# Designing a minibinder against SsgA

The target is the sporulation and cell division protein SsgA from Kitasatospora.

Target sequence: MAVTAARTTRVTLPLSPYPETAIEARLRYDSTDPYAVSLLFPPLHPDDDPVEWWFARALLDEGRRAPTGGGDVTVAPGPGATVHVTLCGRTGRAVVRIPDEAVAGFLRDSFALVPSGAEPAGADLDAELARLCT

Starting binder: GYSMEELRRKFMEVLEEEVELIESVEEFKEFWREFVELARSTFIRKGLSFVVYEDGEEYAVSDPEVFELMEKAYDLYMERKEELEREERR

Predicted complex (target, then binder):
């Protein structure tokens, strides 16, 4: 049975043409994908789709304490009790500044569902792939 | 586990086989959703990130070879889905 945690928080990021814009973003955790978290951004215009970034929970957790990651997502502590999540996407690079207490609270909620290091082993990949076949 | 190359091959093989077997638009959409979810979970465990657009139908991923896989997979999915949609309108 899936159990979930989520937290909506105001974040600050560059949104062209503005160098700093505050929006509400949502951190999400679902126990059916226990290694991952997602950061969901609302659409900027009614016709747009929301954008969701999926990355390792450990990256977010470790990144609260020290710069972590080397790919499209990096996480580092920032000034003023913030966490900086750097996203490198198709349209460029953005640093998203998130209140540390929101990240910490979200992670605490996710760890209450599935503790760090206790994520269930995934099913055998061959079995999962076979389930996709008809 | 499997190497990245083995994972990419396994996912493409499943997609190529199922593209030919599924004859319903709704069944094919359900297959695609499950395929993408499994790929995301698998590759995130390998240290990648995924960005999802258009309600789960379009995505990007940090590894260029996995990105190429998913781009090719999406092209096959869209081509077959459109073919099935035309057949169901008849």
């Amino acid at each position: 049975m899936a159990v979930t945690a989520a937290r909506t928080t105001r974040v600050t990021l560059p949104l062209s043409p503005y160098p700093e814009t505050a929006i509400e973003a949502r951190l999400r955790y679902d126990s059916t994908d226990p290694y991952a978290v997602s950061l969901l951004f609302p659409p900027l215009h009614p016709d747009d789709d929301p954008v969701e970034w999926w990355f390792a929970r450990a990256l977010l957790d470790e990144g609260r304490r020290a710069p972590t990651g080397g790919g499209d997502v990096t996480v580092a502590p920032g000034p003023g009790a913030t966490v900086h999540v750097t996203l490198c996407g198709r349209t460029g690079r953005a640093v998203v500044r998130i209140p540390d207490e929101a990240v910490a609270g979200f992670l605490r909620d996710s760890f209450a569902l599935v503790p760090s290091g206790a994520e269930p082993a995934g099913a055998d990949l061959d079995a999962e792939l076979a389930r996709l076949c008809t | 586990g499997y190497s990245m190359e083995e994972l990419r091959r396994k996912f493409m093989e499943v997609l190529e086989e199922e593209v030919e077997l599924i004859e319903s638009v709704e069944e094919f959409k359900e297959f695609w959703r499950e395929f993408v979810e499994l790929a995301r979970s698998t590759f995130i465990r390998k240290g990648l990130s995924f960005v999802v657009y258009e309600d789960g139908e379009e995505y990007a991923v940090s590894d260029p070879e996995v990105f190429e896989l998913m781009e090719k997979a999406y092209d096959l999915y869209m081509e077959r889905k459109e073919e099935l949609e035309r057949e169901e309108r008849r």

Every structure and effect described here comes from computational prediction rather than measurement.

## The strands and the first two helices

Q: What does E54R do in the loop after the binder's first strand?

A: Predicted binding is essentially unchanged. Arginine removes a like-charge pairing with target D49 but hardly reaches that residue, and binder Y53 loses contact with target V51. The starting design remains the parent, the best so far.

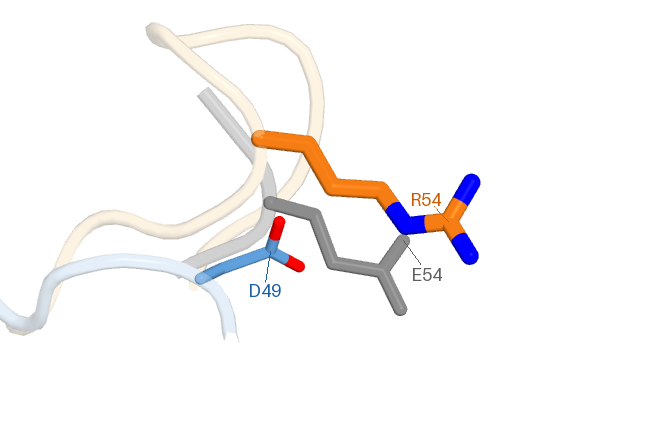
E54R beside target D49, with the old side chain gray, the new one orange and target residues blue. These views use one predicted model apiece and draw its polar contacts as dashes; a bond that most other predictions lack is treated as absent in the text.

Q: How does R45E/E58V/Y59E fare, spanning the second helix, a loop and the second strand?

A: Predicted binding is stronger, and this design becomes the parent. Position 45 still touches target Y35, V58 gives up a salt bridge to target R90, and E59 grazes target R90 and T91. These contacts don't explain the gain.

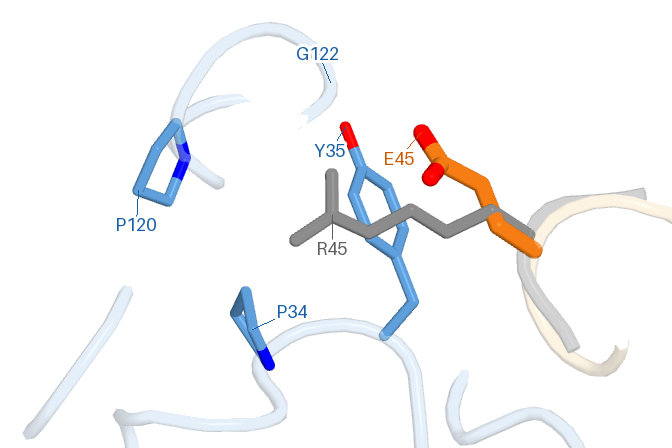
R45E near target P34 and Y35.

Q: What about L7F in the first helix?

A: The modelled interaction gets weaker. Phenylalanine rests against target L125, which leucine only brushes, but binder Y2 loses target D126 and binder F11 loses target L129. The larger ring may unsettle its neighbours.

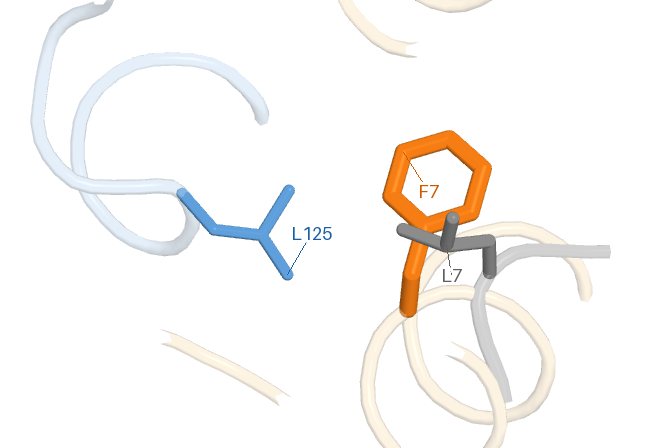
L7F beside target L125.

Q: What happens with R40W/V52R, in the second helix and first strand?

A: The pair is predicted to be severely damaging. In the parent, R40 forms a salt bridge with target D33 and leans on target W54, while V52 pairs its backbone with target E52. The variant cannot be placed reliably, so its contacts are unknown.

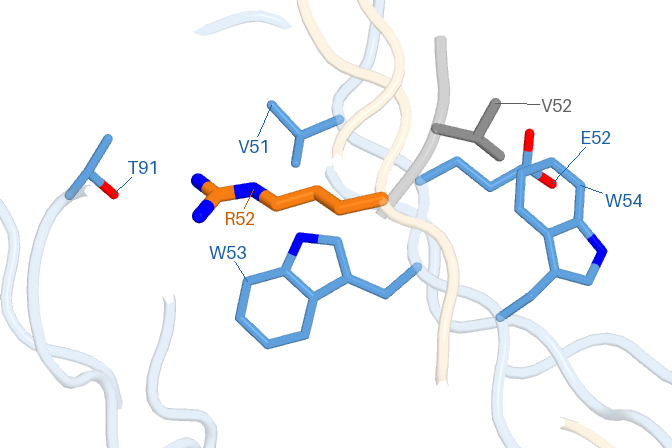
V52R near target E52, W53 and W54.

Q: And R40K/S49Q, in the second helix and the following loop?

A: Predicted binding is weaker. Lysine keeps the positive charge and the contact with target W54, yet loses the bridge to target D33. Q49 retains target V73 and adds target F55 and L59, while binder I44 loses target F55. Either mutation could be responsible.

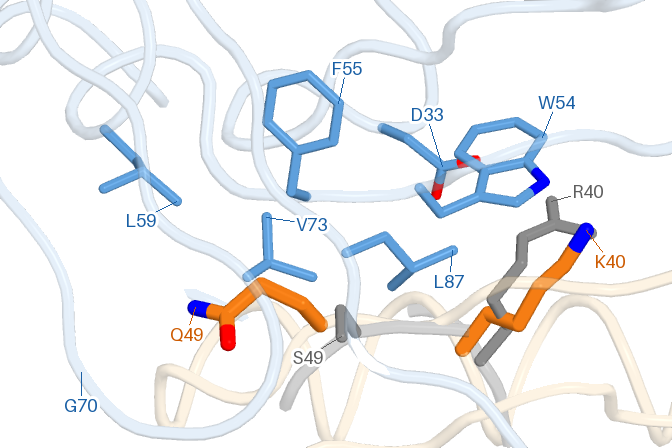
R40K/S49Q with target D33, W54, F55, L59 and V73.

Q: Does E45N matter in the second helix?

A: It is predicted to be tolerated, with no clear change, so the parent stays. Asparagine touches target Y35 as glutamate does, suggesting that this contact needs no charge.

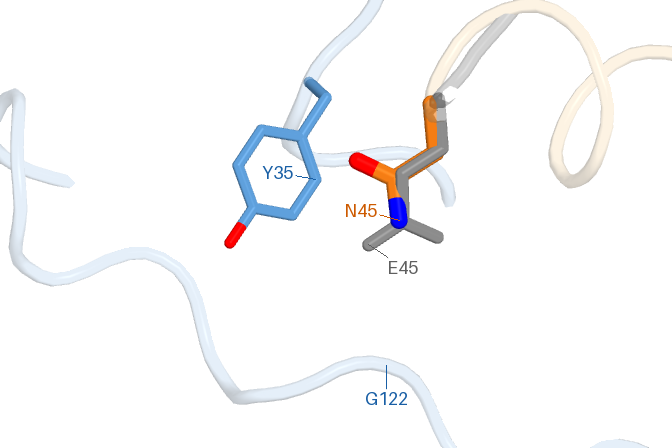
E45N beside target Y35 and G122.

Q: What does K10L/R40M do across the first two helices?

A: The modelled interaction weakens. Both hydrophobic replacements keep their packing partners, target L129 and W54 respectively, but the salt bridges to target D126 and D33 disappear. Binder S41 also loses its hydrogen bond to target D33. Packing alone seems a poor substitute.

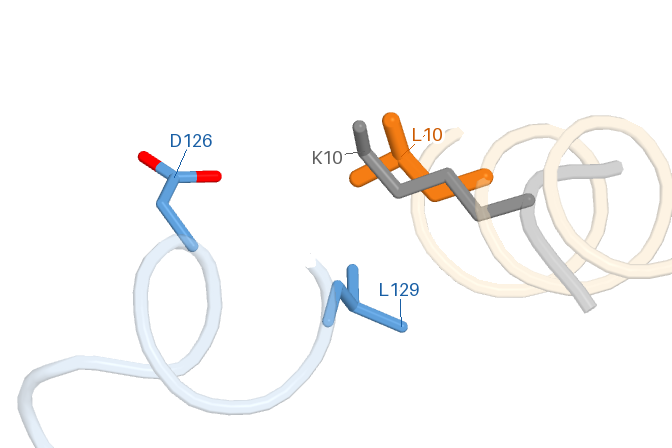
K10L beside target D126 and L129.

Q: How about L38H/R40M, both in the second helix?

A: Predicted binding is far weaker, and no dependable arrangement emerges. The parent's L38 sits against target L125, E128, L129 and L132. Histidine may fit that helical surface poorly, while methionine cannot form a salt bridge with target D33.

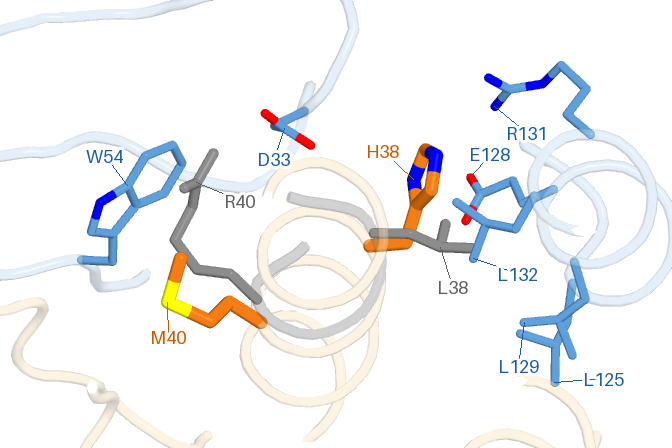
L38H/R40M with target D33, W54, L125, E128, L129 and L132.

Q: What does R40I do alone?

A: It is predicted to be damaging. Isoleucine still touches target W54, but both the salt bridge and binder S41's hydrogen bond to target D33 vanish. Since lysine also misses that bridge, arginine's reach and branched, charged tip probably matter.

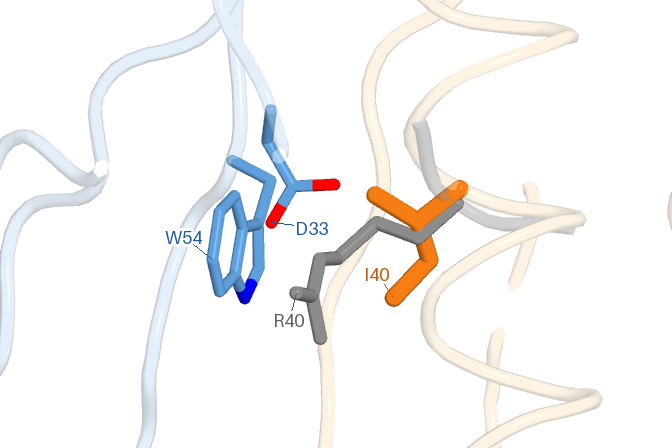
R40I beside target D33 and W54.

## The strands beside target W53 and W54

Q: What follows from V52M in the first strand?

A: The modelled interaction gets stronger, and M52 is carried forward. The backbone hydrogen bond to target E52 remains, and the longer, flexible side chain now reaches target W54. Covering that aromatic ring plausibly supplies the gain.

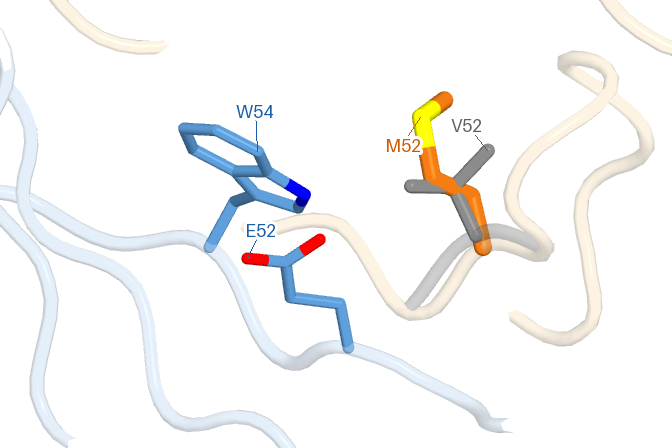
V52M beside target E52 and W54.

Q: And A60L in the second strand?

A: Predicted binding is much weaker. Alanine just brushes target G89, whereas leucine presses against target D72. Elsewhere, binder Y2, L38 and S41 lose contacts with target D126, L132 and D33 respectively, so the added bulk may shift the whole binder.

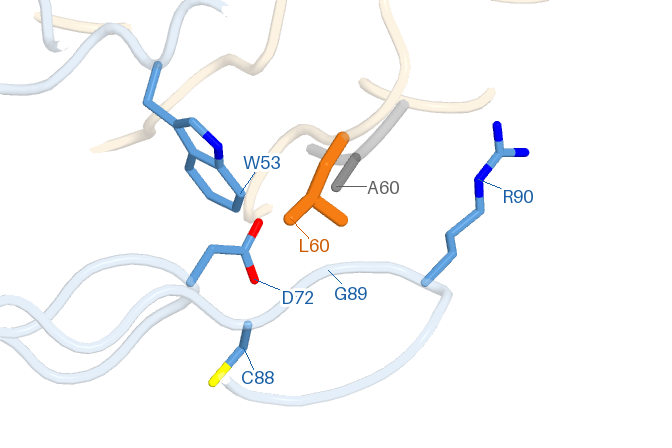
A60L near target W53, D72 and G89.

## The helices and the loop facing target D72

Q: What is the effect of L38R/S62D, in the second helix and the loop after the second strand?

A: The pair is predicted to be advantageous and joins the parent. R38 gives up leucine's hydrophobic contacts but stays against target E128, whose charge complements it. D62 keeps touching target D72 and adds a hydrogen bond to its backbone, despite their like charges. Neither mutation is tested alone, so the credit stays with the pair.

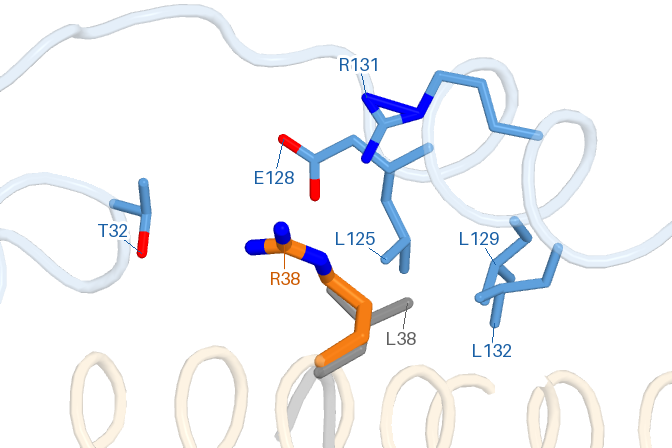
L38R near target L125, E128, L129 and L132.

Q: How does S41R/D62R fare in the same helix and loop?

A: The modelled interaction becomes far weaker, leaving the binder's placement uncertain. The parent's S41 and D62 make hydrogen bonds to target D33 and D72 respectively. Long arginines may not fit where these short side chains do.

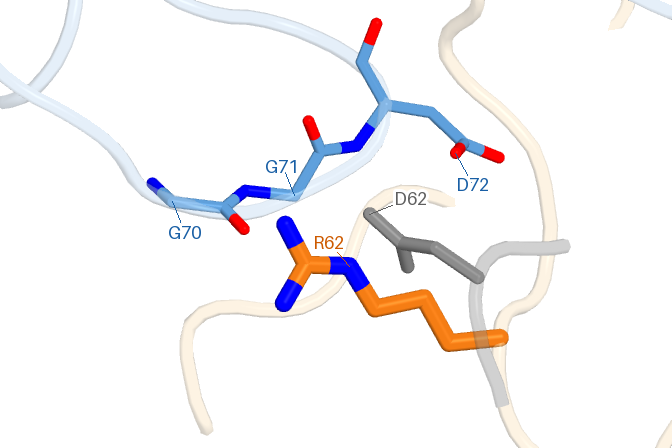
D62R, overlaid on the parent's pose, near target G71 and D72.

Q: What about F11R/R40E/D62H, spanning the first two helices and that loop?

A: Predicted binding weakens sharply, with no trustworthy pose to inspect. Plausibly, R11 puts charge where phenylalanine meets target L125 and L129, E40 repels target D33, and H62 disturbs the bond to target D72. Their effects cannot be separated.

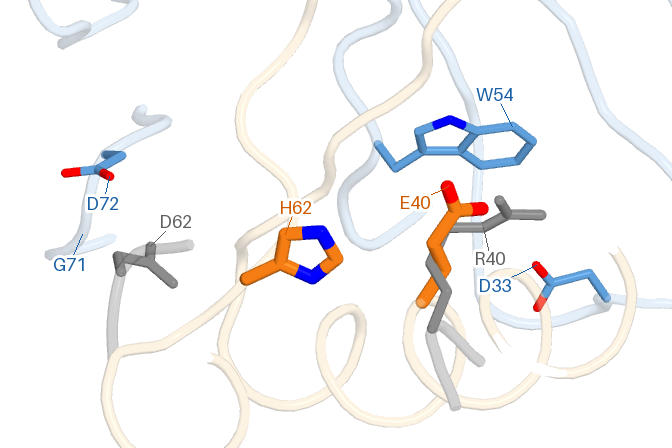
R40E/D62H, overlaid on the parent's pose, with target D33, W54 and D72.

## In and around the two strands

Q: What does E45G/S49Y/F50W do, running from the second helix into the first strand?

A: It is predicted to be highly damaging, and the complex is left unresolved. In the parent, E45 touches target Y35, S49 touches target F55 and V73, and F50 pairs its backbone with target W54. Glycine may loosen the helix, or tyrosine may crowd the loop.

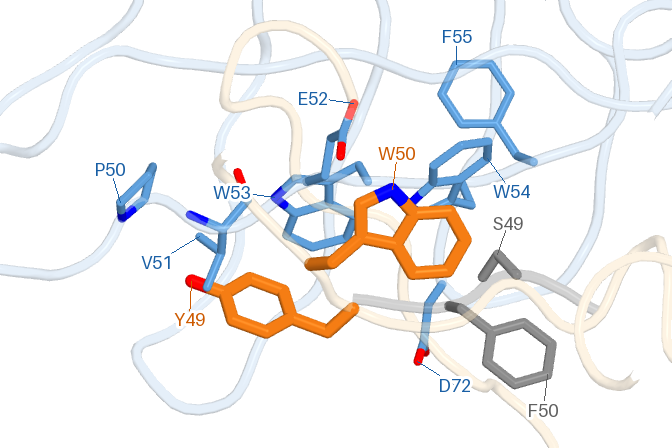
S49Y/F50W, overlaid on the parent's pose, near target W53, W54 and F55.

Q: What does F50W/V51G do within the first strand?

A: Predicted binding is stronger, making this the parent. W50 keeps the backbone bond to target W54 and adds packing against it. Binder G51 gives up valine's packing against target V51 and W53, while binder E54 gains a backbone bond to target P50. The larger ring, the extended strand pairing or both may help. Tryptophan alone is therefore unlikely to explain the previous result.

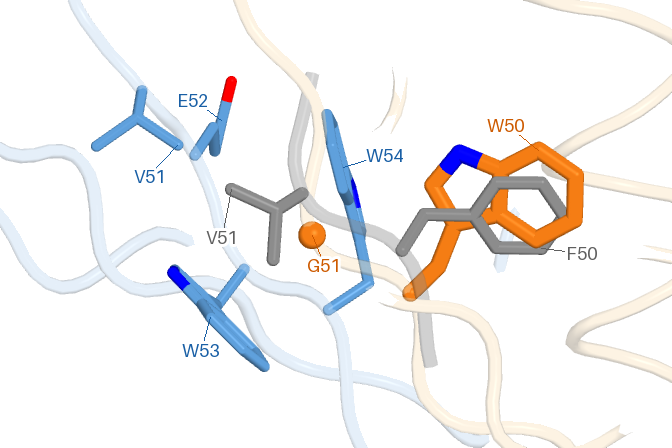
F50W/V51G with target V51, E52, W53 and W54.

Q: How does Y53I/A60K fare, with a mutation in each strand?

A: The modelled interaction gets much weaker. I53 keeps target D49 but loses target V51. K60 stays against target W53, reaches target G89 and forms a salt bridge with target D72, yet binder E54's backbone bond to target P50 disappears. As with A60L, bulk may be the problem, though Y53I could contribute.

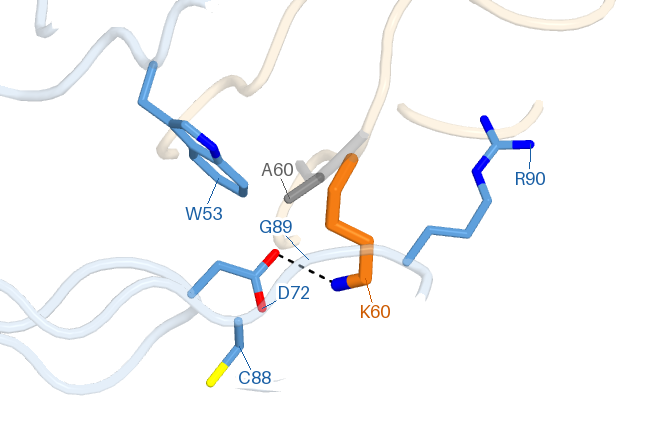
A60K near target W53, D72 and G89.

Q: And Y53R/E59Y, in the same strands?

A: Predicted binding is far weaker. R53 only skims target D49 and V51, where tyrosine makes firm contact. Y59 retains a backbone bond to target R90 and a hydrogen bond to target T91, but loses glutamate's salt bridge to the former and its additional bonds to both backbones. Either loss could matter.

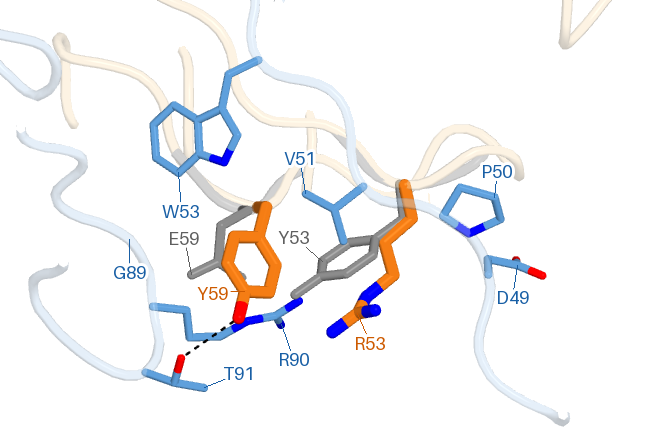
Y53R/E59Y with target D49, V51, R90 and T91.

## The whole interface

The best design carries L38R/R45E/F50W/V51G/V52M/E58V/Y59E/S62D, and its predicted binding is far stronger than the starting binder's, with a confidently modelled interface.

Final sequence: GYSMEELRRKFMEVLEEEVELIESVEEFKEFWREFVERARSTFIEKGLSWGMYEDGEVEAVDDPEVFELMEKAYDLYMERKEELEREERR

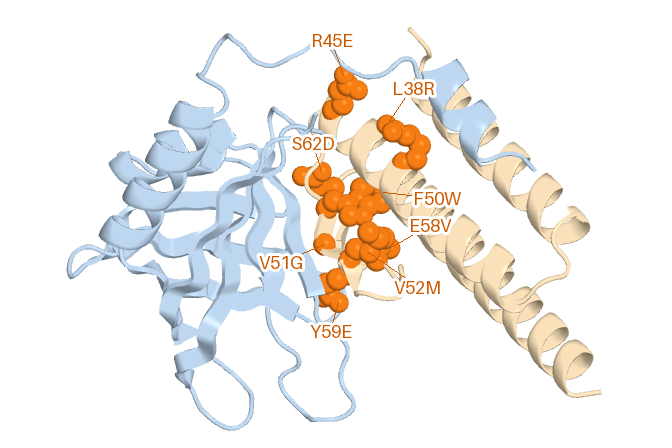
The final complex, with the target pale blue, the binder pale orange and side chains that differ from the start as orange spheres.

The predictions favor a binder strand that pairs its backbone with target P50, E52 and W54, with large hydrophobic side chains at binder positions 50 and 52 covering that tryptophan. Nearby, they favor arginine at 40 and a small hydrogen-bonding residue at 41, both meeting target D33.

Along the target's helix, the favored design sets hydrophobic F11, V14 and F31 against target L125, L129 and L132, while binder K10 and R38 bridge to target D126 and E128. Acidic binder residues engage the target's loops, E59 at target R90 and T91, and D62 at target D72.

The clearest things to avoid, according to the predictions, are replacing binder R40 and enlarging binder A60 or L7. Binder F11, S41 and Y53 also look worth keeping, though that evidence comes only from combined mutations.